Single substitutions in a nanobody against flagellar protein FliS

The target is the bacterial flagellar protein FliS: MTNPYDIYIKTDIETASPLKQIIMLYDKAIVSLKQAVEDIKNNRIKDKVENIHKATDIILALDAALDLEKGGEIAKNLKDLYNFAYNKLLEAHAKNDTELINDIIEILETLRSAWEEIESKS

The starting nanobody, numbered sequentially along its chain, is: EVQLVESGGGLVQPGGSLTLSCAASGFTIKNVLMAWYRQAPGKKRELVAGVFSPRLTEYMDSVKGRFTISRDNAKNSVYLQMNSLRAEDTAVYYCAAKDLSRLGLEYWGQGTLVTVSS

All structures and binding outcomes described here are computational predictions, and none has been measured.

The first mutant carries F52Y in CDR2, and computed binding goes up. The original Phe52 rests against Glu106 and Ile107 on a FliS helix. Tyrosine keeps both contacts and adds a hydrogen bond to the same glutamate. The likely advantage is that its hydroxyl gives the acidic side chain a partner while the ring still covers the isoleucine. This mutant becomes the running best.

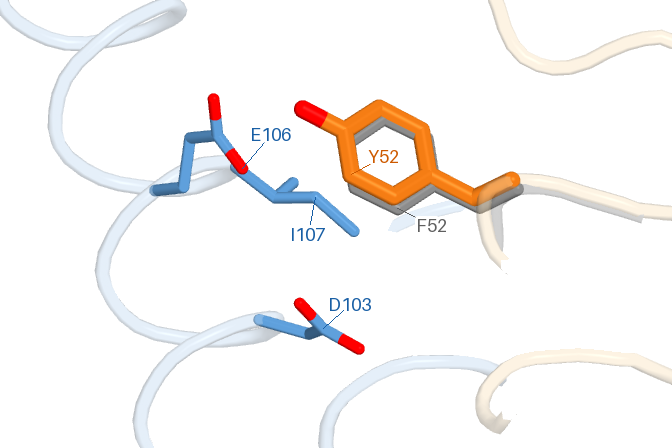
F52Y, with the old side chain in gray, the new one in orange, and FliS Asp103, Glu106 and Ile107 in blue. In every panel, a dashed line is a polar contact in that particular model; only those that persist from model to model count as bonds in the text.

Adding S101G in CDR3 leaves computed binding about the same. Ser101 only grazes FliS Thr110 and Ala114, and glycine does likewise, so the serine side chain seems to contribute little. Elsewhere, the nanobody's own Glu106 comes near the similarly charged FliS Asp80, with no evident net cost. The running best keeps serine.

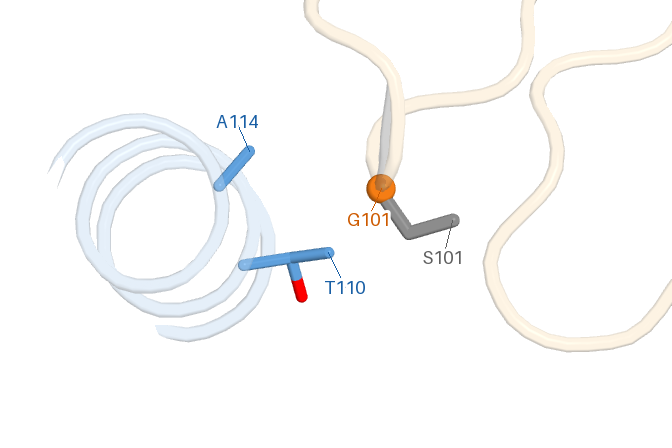
S101G beside FliS Thr110 and Ala114.

With K98R, also in CDR3, the nanobody is predicted to bind more weakly. Lys98 does several jobs on FliS: it hydrogen-bonds to Asn77, forms a salt bridge with Asp80 and lies against Leu81. Arginine preserves the polar interactions but leans on Asp80 and gives up the leucine. Positive charge alone is apparently not enough, and the slimmer lysine may fit this partly hydrophobic spot better than a broad guanidinium group. Lys98 stays.

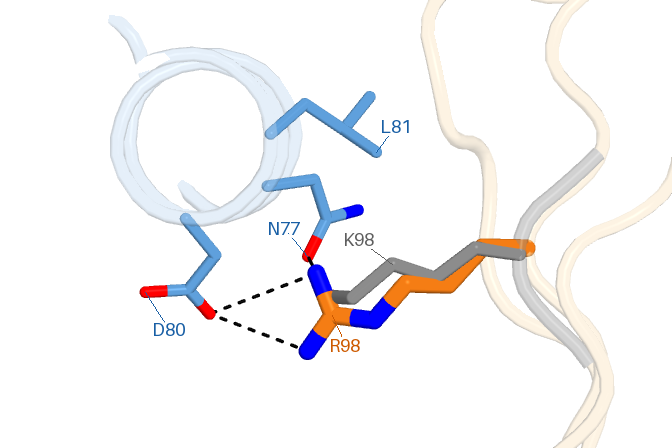
K98R with FliS Asn77, Asp80 and Leu81.

The CDR2 substitution T57K makes no real difference to computed binding. Thr57 hydrogen-bonds to FliS Lys88 through its backbone, and lysine does the same, as one might expect of a bond that does not use the nanobody's side chain. Nearby, nanobody Arg55 loses a salt bridge to FliS Glu99. The substitution is not carried forward.

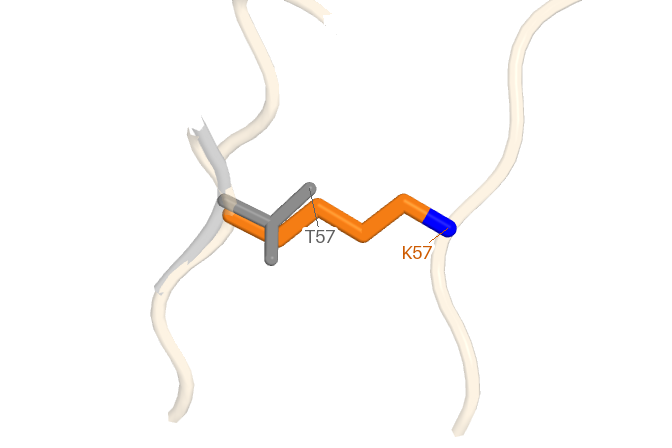
T57K, with no FliS residue close enough to be drawn.

Computed binding is essentially unchanged by S53T in CDR2. Threonine retains the serine's hydrogen bond to FliS Asp103 and, with its extra methyl group, makes closer contact there. Nanobody Arg55 gains a salt bridge to that aspartate but loses the one to FliS Asp97, while the hydrogen bonds from nanobody Tyr52 to FliS Glu106 and from nanobody Lys98 to FliS Asn77 disappear. The gains and losses may roughly cancel, and Ser53 is retained.

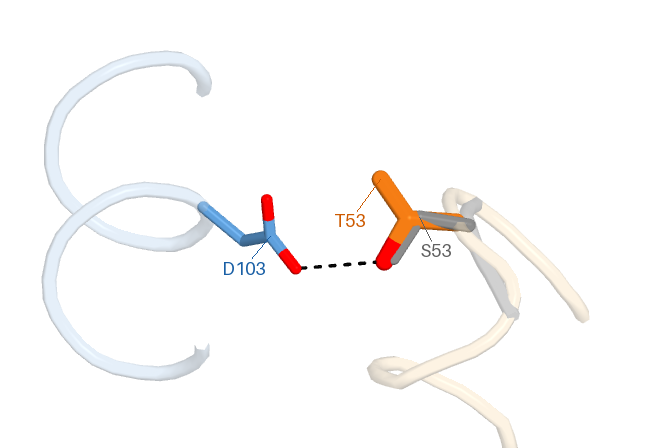
S53T next to FliS Asp103.

The next mutant has L103G in CDR3, and computed binding goes down sharply. In the running best, nanobody Leu103 nestles among FliS Ile74, Ala114, Trp115 and Ile118, a hydrophobic patch formed by helical residues. The glycine mutant cannot be placed reliably on the target, so its contacts are unknown. Removing the side chain presumably leaves the patch uncovered and may also loosen the loop. The leucine is kept.

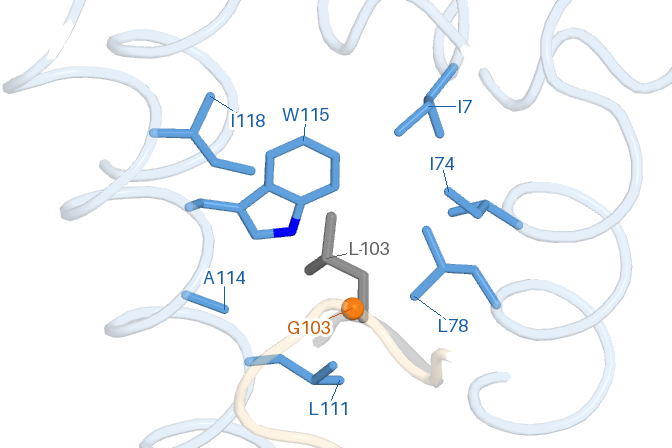
L103G amid FliS residues including Ile74, Ala114, Trp115 and Ile118.

In CDR1, L33R gives about the same computed binding as the running best. Leu33 only brushes FliS Leu81, and arginine finds no consistent partner. Nanobody Tyr52 loses its packing and hydrogen bond with FliS Glu106, and nanobody Lys98 loses its hydrogen bond to FliS Asn77. The contacts do not explain why these losses cost so little, which cautions against putting too much weight on any one hydrogen bond. Leu33 remains.

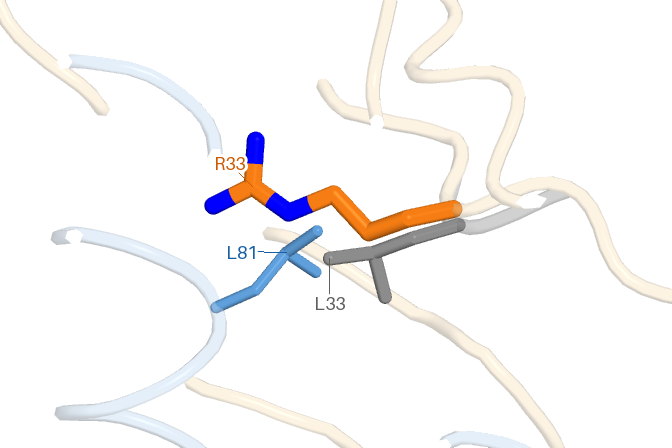
L33R near FliS Leu81.

The N31Y mutant, again in CDR1, is predicted to bind more weakly. Asn31 sits at the fringe of the interface, just reaching FliS Glu106 and Thr110. The larger tyrosine settles against Thr110, but nanobody Tyr52 loses its hydrogen bond to FliS Glu106. The new ring may disturb this corner of the interface, although other mutants lose that bond without penalty, so its loss is an incomplete explanation. Asn31 stays.

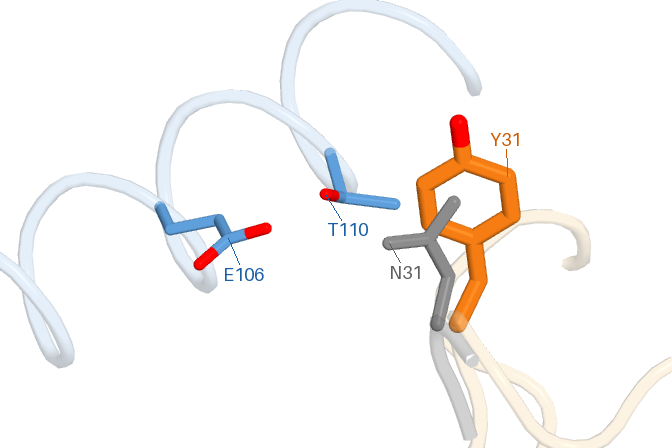
N31Y alongside FliS Glu106 and Thr110.

With G104K in CDR3, computed binding goes down a long way. The backbone of Gly104 hydrogen-bonds to FliS Asn77, whereas the lysine mutant yields no trustworthy bound arrangement. Glycine probably lets the loop approach the helix closely, or adopt a shape that other residues find difficult, and a long charged side chain could spoil either. The running best keeps glycine.

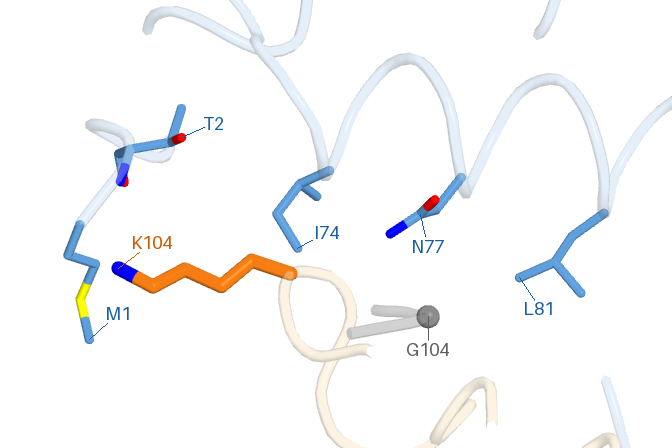
G104K laid onto the pose of the running best, with FliS residues including Ile74, Asn77 and Leu81.

Back at nanobody position 103, the L103T mutant is predicted to bind far more weakly. No dependable model of the complex emerges to show what replaces the leucine's contacts with FliS Ile74, Ala114, Trp115 and Ile118. Threonine is shorter, branches close to the backbone and carries a hydroxyl. Taken with the glycine result, this suggests that the patch needs a nonpolar side chain with enough reach to fill it. Leu103 is retained.

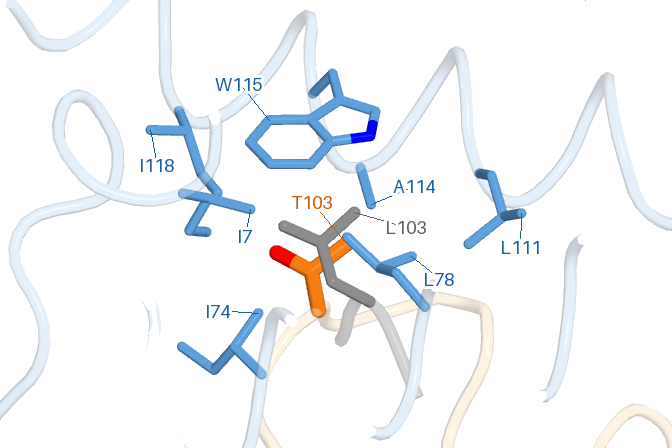
L103T surrounded by FliS residues including Ile74, Leu78, Leu111 and Trp115.

When E58N is made in CDR2, computed binding goes up. Glutamate and asparagine both lie against FliS Phe84, so the partner is the same but the side chain is now shorter and neutral. Nanobody Arg55 also gains packing against FliS Asp97 and Leu100. A plausible reading is that an amide is easier than a carboxylate to shield from water beside an aromatic ring. The running best is now F52Y/E58N.

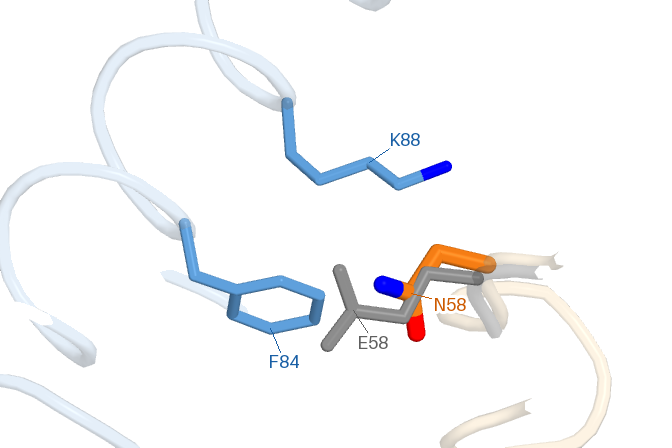
E58N with FliS Phe84 and Lys88.

Y52F restores the starting residue in CDR2, and computed binding goes down. The ring still contacts FliS Glu106 and Ile107, but without the hydroxyl there is no hydrogen bond to the glutamate. This mirrors the first mutant and supports the idea that the hydroxyl is useful with either Glu58 or Asn58 in the nanobody. Tyr52 stays.

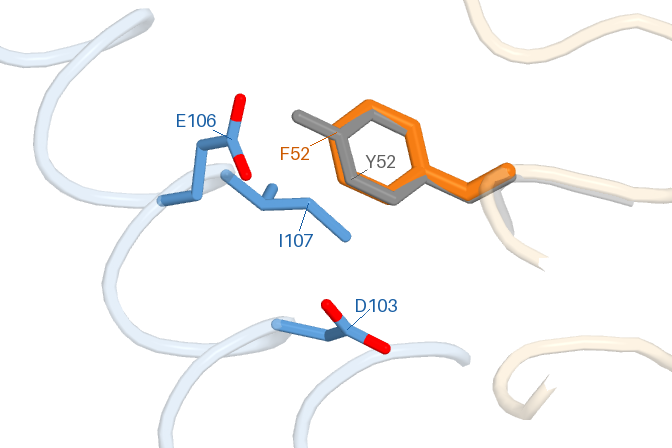
Y52F beside FliS Asp103, Glu106 and Ile107.

A nanobody carrying R55M in CDR2 is predicted to bind much more weakly. In the running best, Arg55 lies along FliS Asp97, Glu99 and Leu100 and forms salt bridges with both acids. Methionine offers a long flexible chain but no charge, and the prediction does not settle on a convincing complex. The loss of charge pairing with this acidic stretch is the likeliest cause, and the arginine is kept.

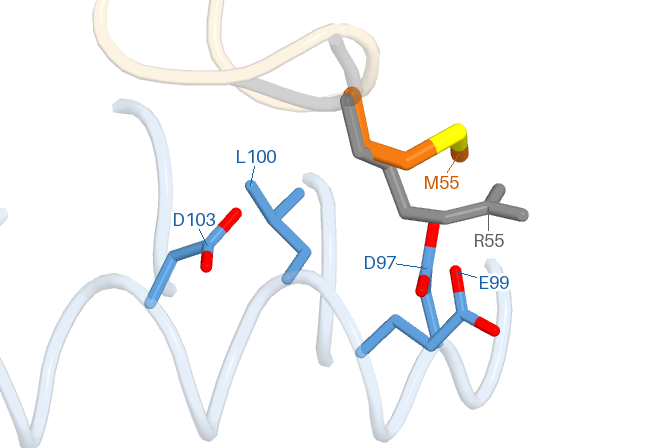
R55M with FliS Asp97, Glu99, Leu100 and Asp103.

N58D in CDR2 sends computed binding down. Where Asn58 sits against FliS Phe84, aspartate makes only glancing contact with that ring and with FliS Lys88, and nanobody Arg55 loses its packing against FliS Leu100. Aspartate is nearly the same size as asparagine, and both acids tried here fare worse than the amide. That points to negative charge as the drawback, despite the nearby lysine. Asn58 remains.

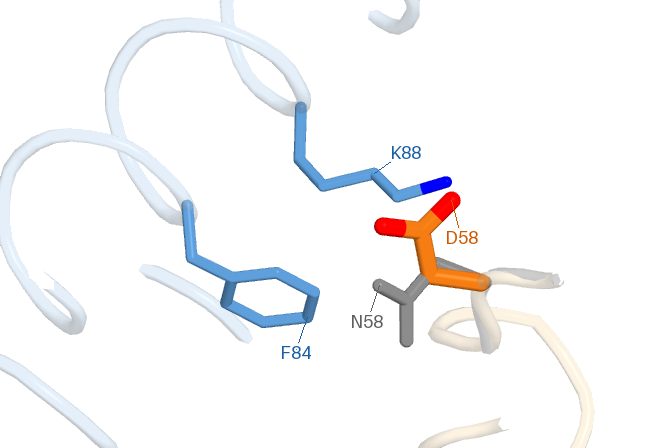
N58D near FliS Phe84 and Lys88.

With L56A in CDR2, computed binding goes up sharply. Leu56 contacts FliS Phe84, Lys88, Leu100 and Asp103, and alanine keeps only Phe84 and Asp103. Nanobody Arg55 also loses its packing against FliS Leu100. Yet new packing appears in all three CDRs: nanobody Leu33 meets FliS Leu81, nanobody Tyr52 meets FliS Phe84, and nanobody Lys98 closes in on FliS Asp80. The leucine may act as a wedge, touching the target while holding its neighbours away, so that trimming it lets the whole surface seat better. The running best becomes F52Y/L56A/E58N.

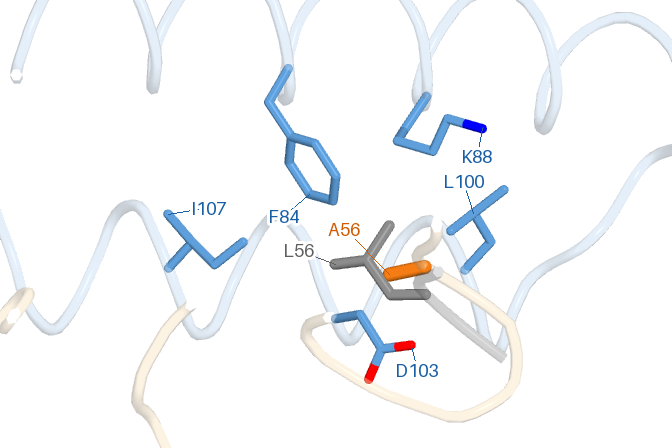
L56A among FliS Phe84, Lys88, Leu100, Asp103 and Ile107.

The CDR1 mutant V32S is predicted to bind more tightly. Neither valine nor serine makes a lasting contact with FliS. Elsewhere, nanobody Lys98 gains packing against FliS Asn77, while nanobody Leu103 loses its contact with FliS Ile74. These shifts do not clearly account for the result, though a smaller, polar residue might alter how the loops sit together. The substitution is carried forward.

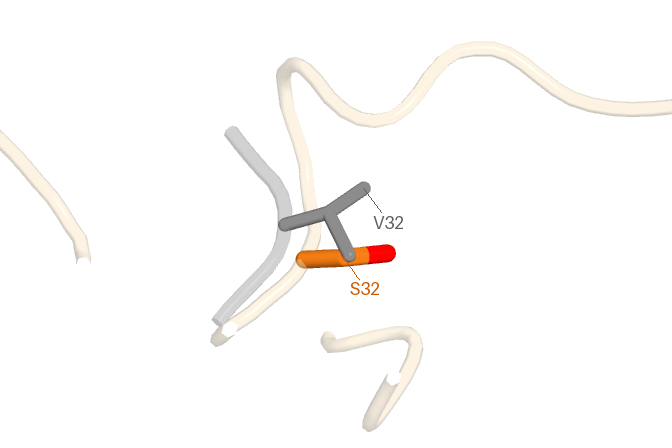
V32S, which has no FliS residue near enough to be shown.

The best design overall is V32S/F52Y/L56A/E58N, which has a confidently modelled interface and is predicted to bind far more tightly than the starting nanobody. Its sequence is: EVQLVESGGGLVQPGGSLTLSCAASGFTIKNSLMAWYRQAPGKKRELVAGVYSPRATNYMDSVKGRFTISRDNAKNSVYLQMNSLRAEDTAVYYCAAKDLSRLGLEYWGQGTLVTVSS

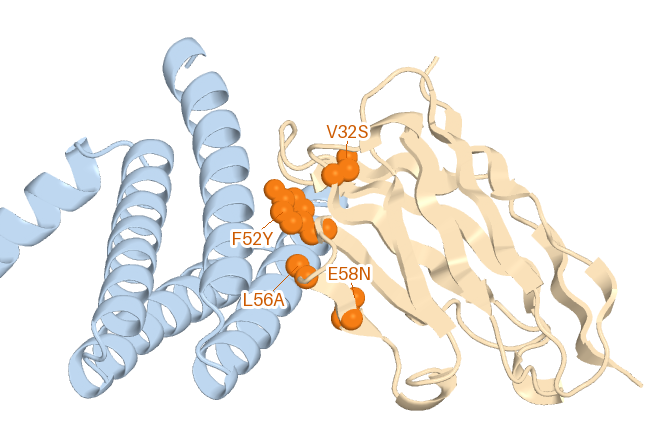
The whole final complex, with FliS in pale blue, the nanobody in pale orange and the side chains that differ from the start as orange spheres.

Against this largely helical face of FliS, the predictions favor a CDR3 that supplies hydrophobic bulk and approaches closely. Nanobody Leu103 covers FliS Ala114, Trp115 and Ile118, Gly104 brings the loop's backbone to FliS Asn77, and Lys98 spans FliS Asp80 and Leu81. The nanobody's Leu100 and Leu105 add nonpolar contacts, although no substitution tests them.

In CDR2, the predictions favor tyrosine at position 52 to reach FliS Glu106, arginine at 55 to pair with FliS Asp97 and Glu99, and a small residue at 56 with a neutral amide at 58 beside FliS Phe84. Serine is preferred to valine at nanobody position 32, probably for indirect reasons, while positions 33, 53, 57 and 101 tolerate the substitutions tried. The changes predicted to weaken the nanobody's binding, and so best avoided, are a small or polar residue at 103, a long side chain at 104, loss of the charge at 55 or the hydroxyl at 52, an acid at 58, arginine at 98 and extra bulk at 31 or 56.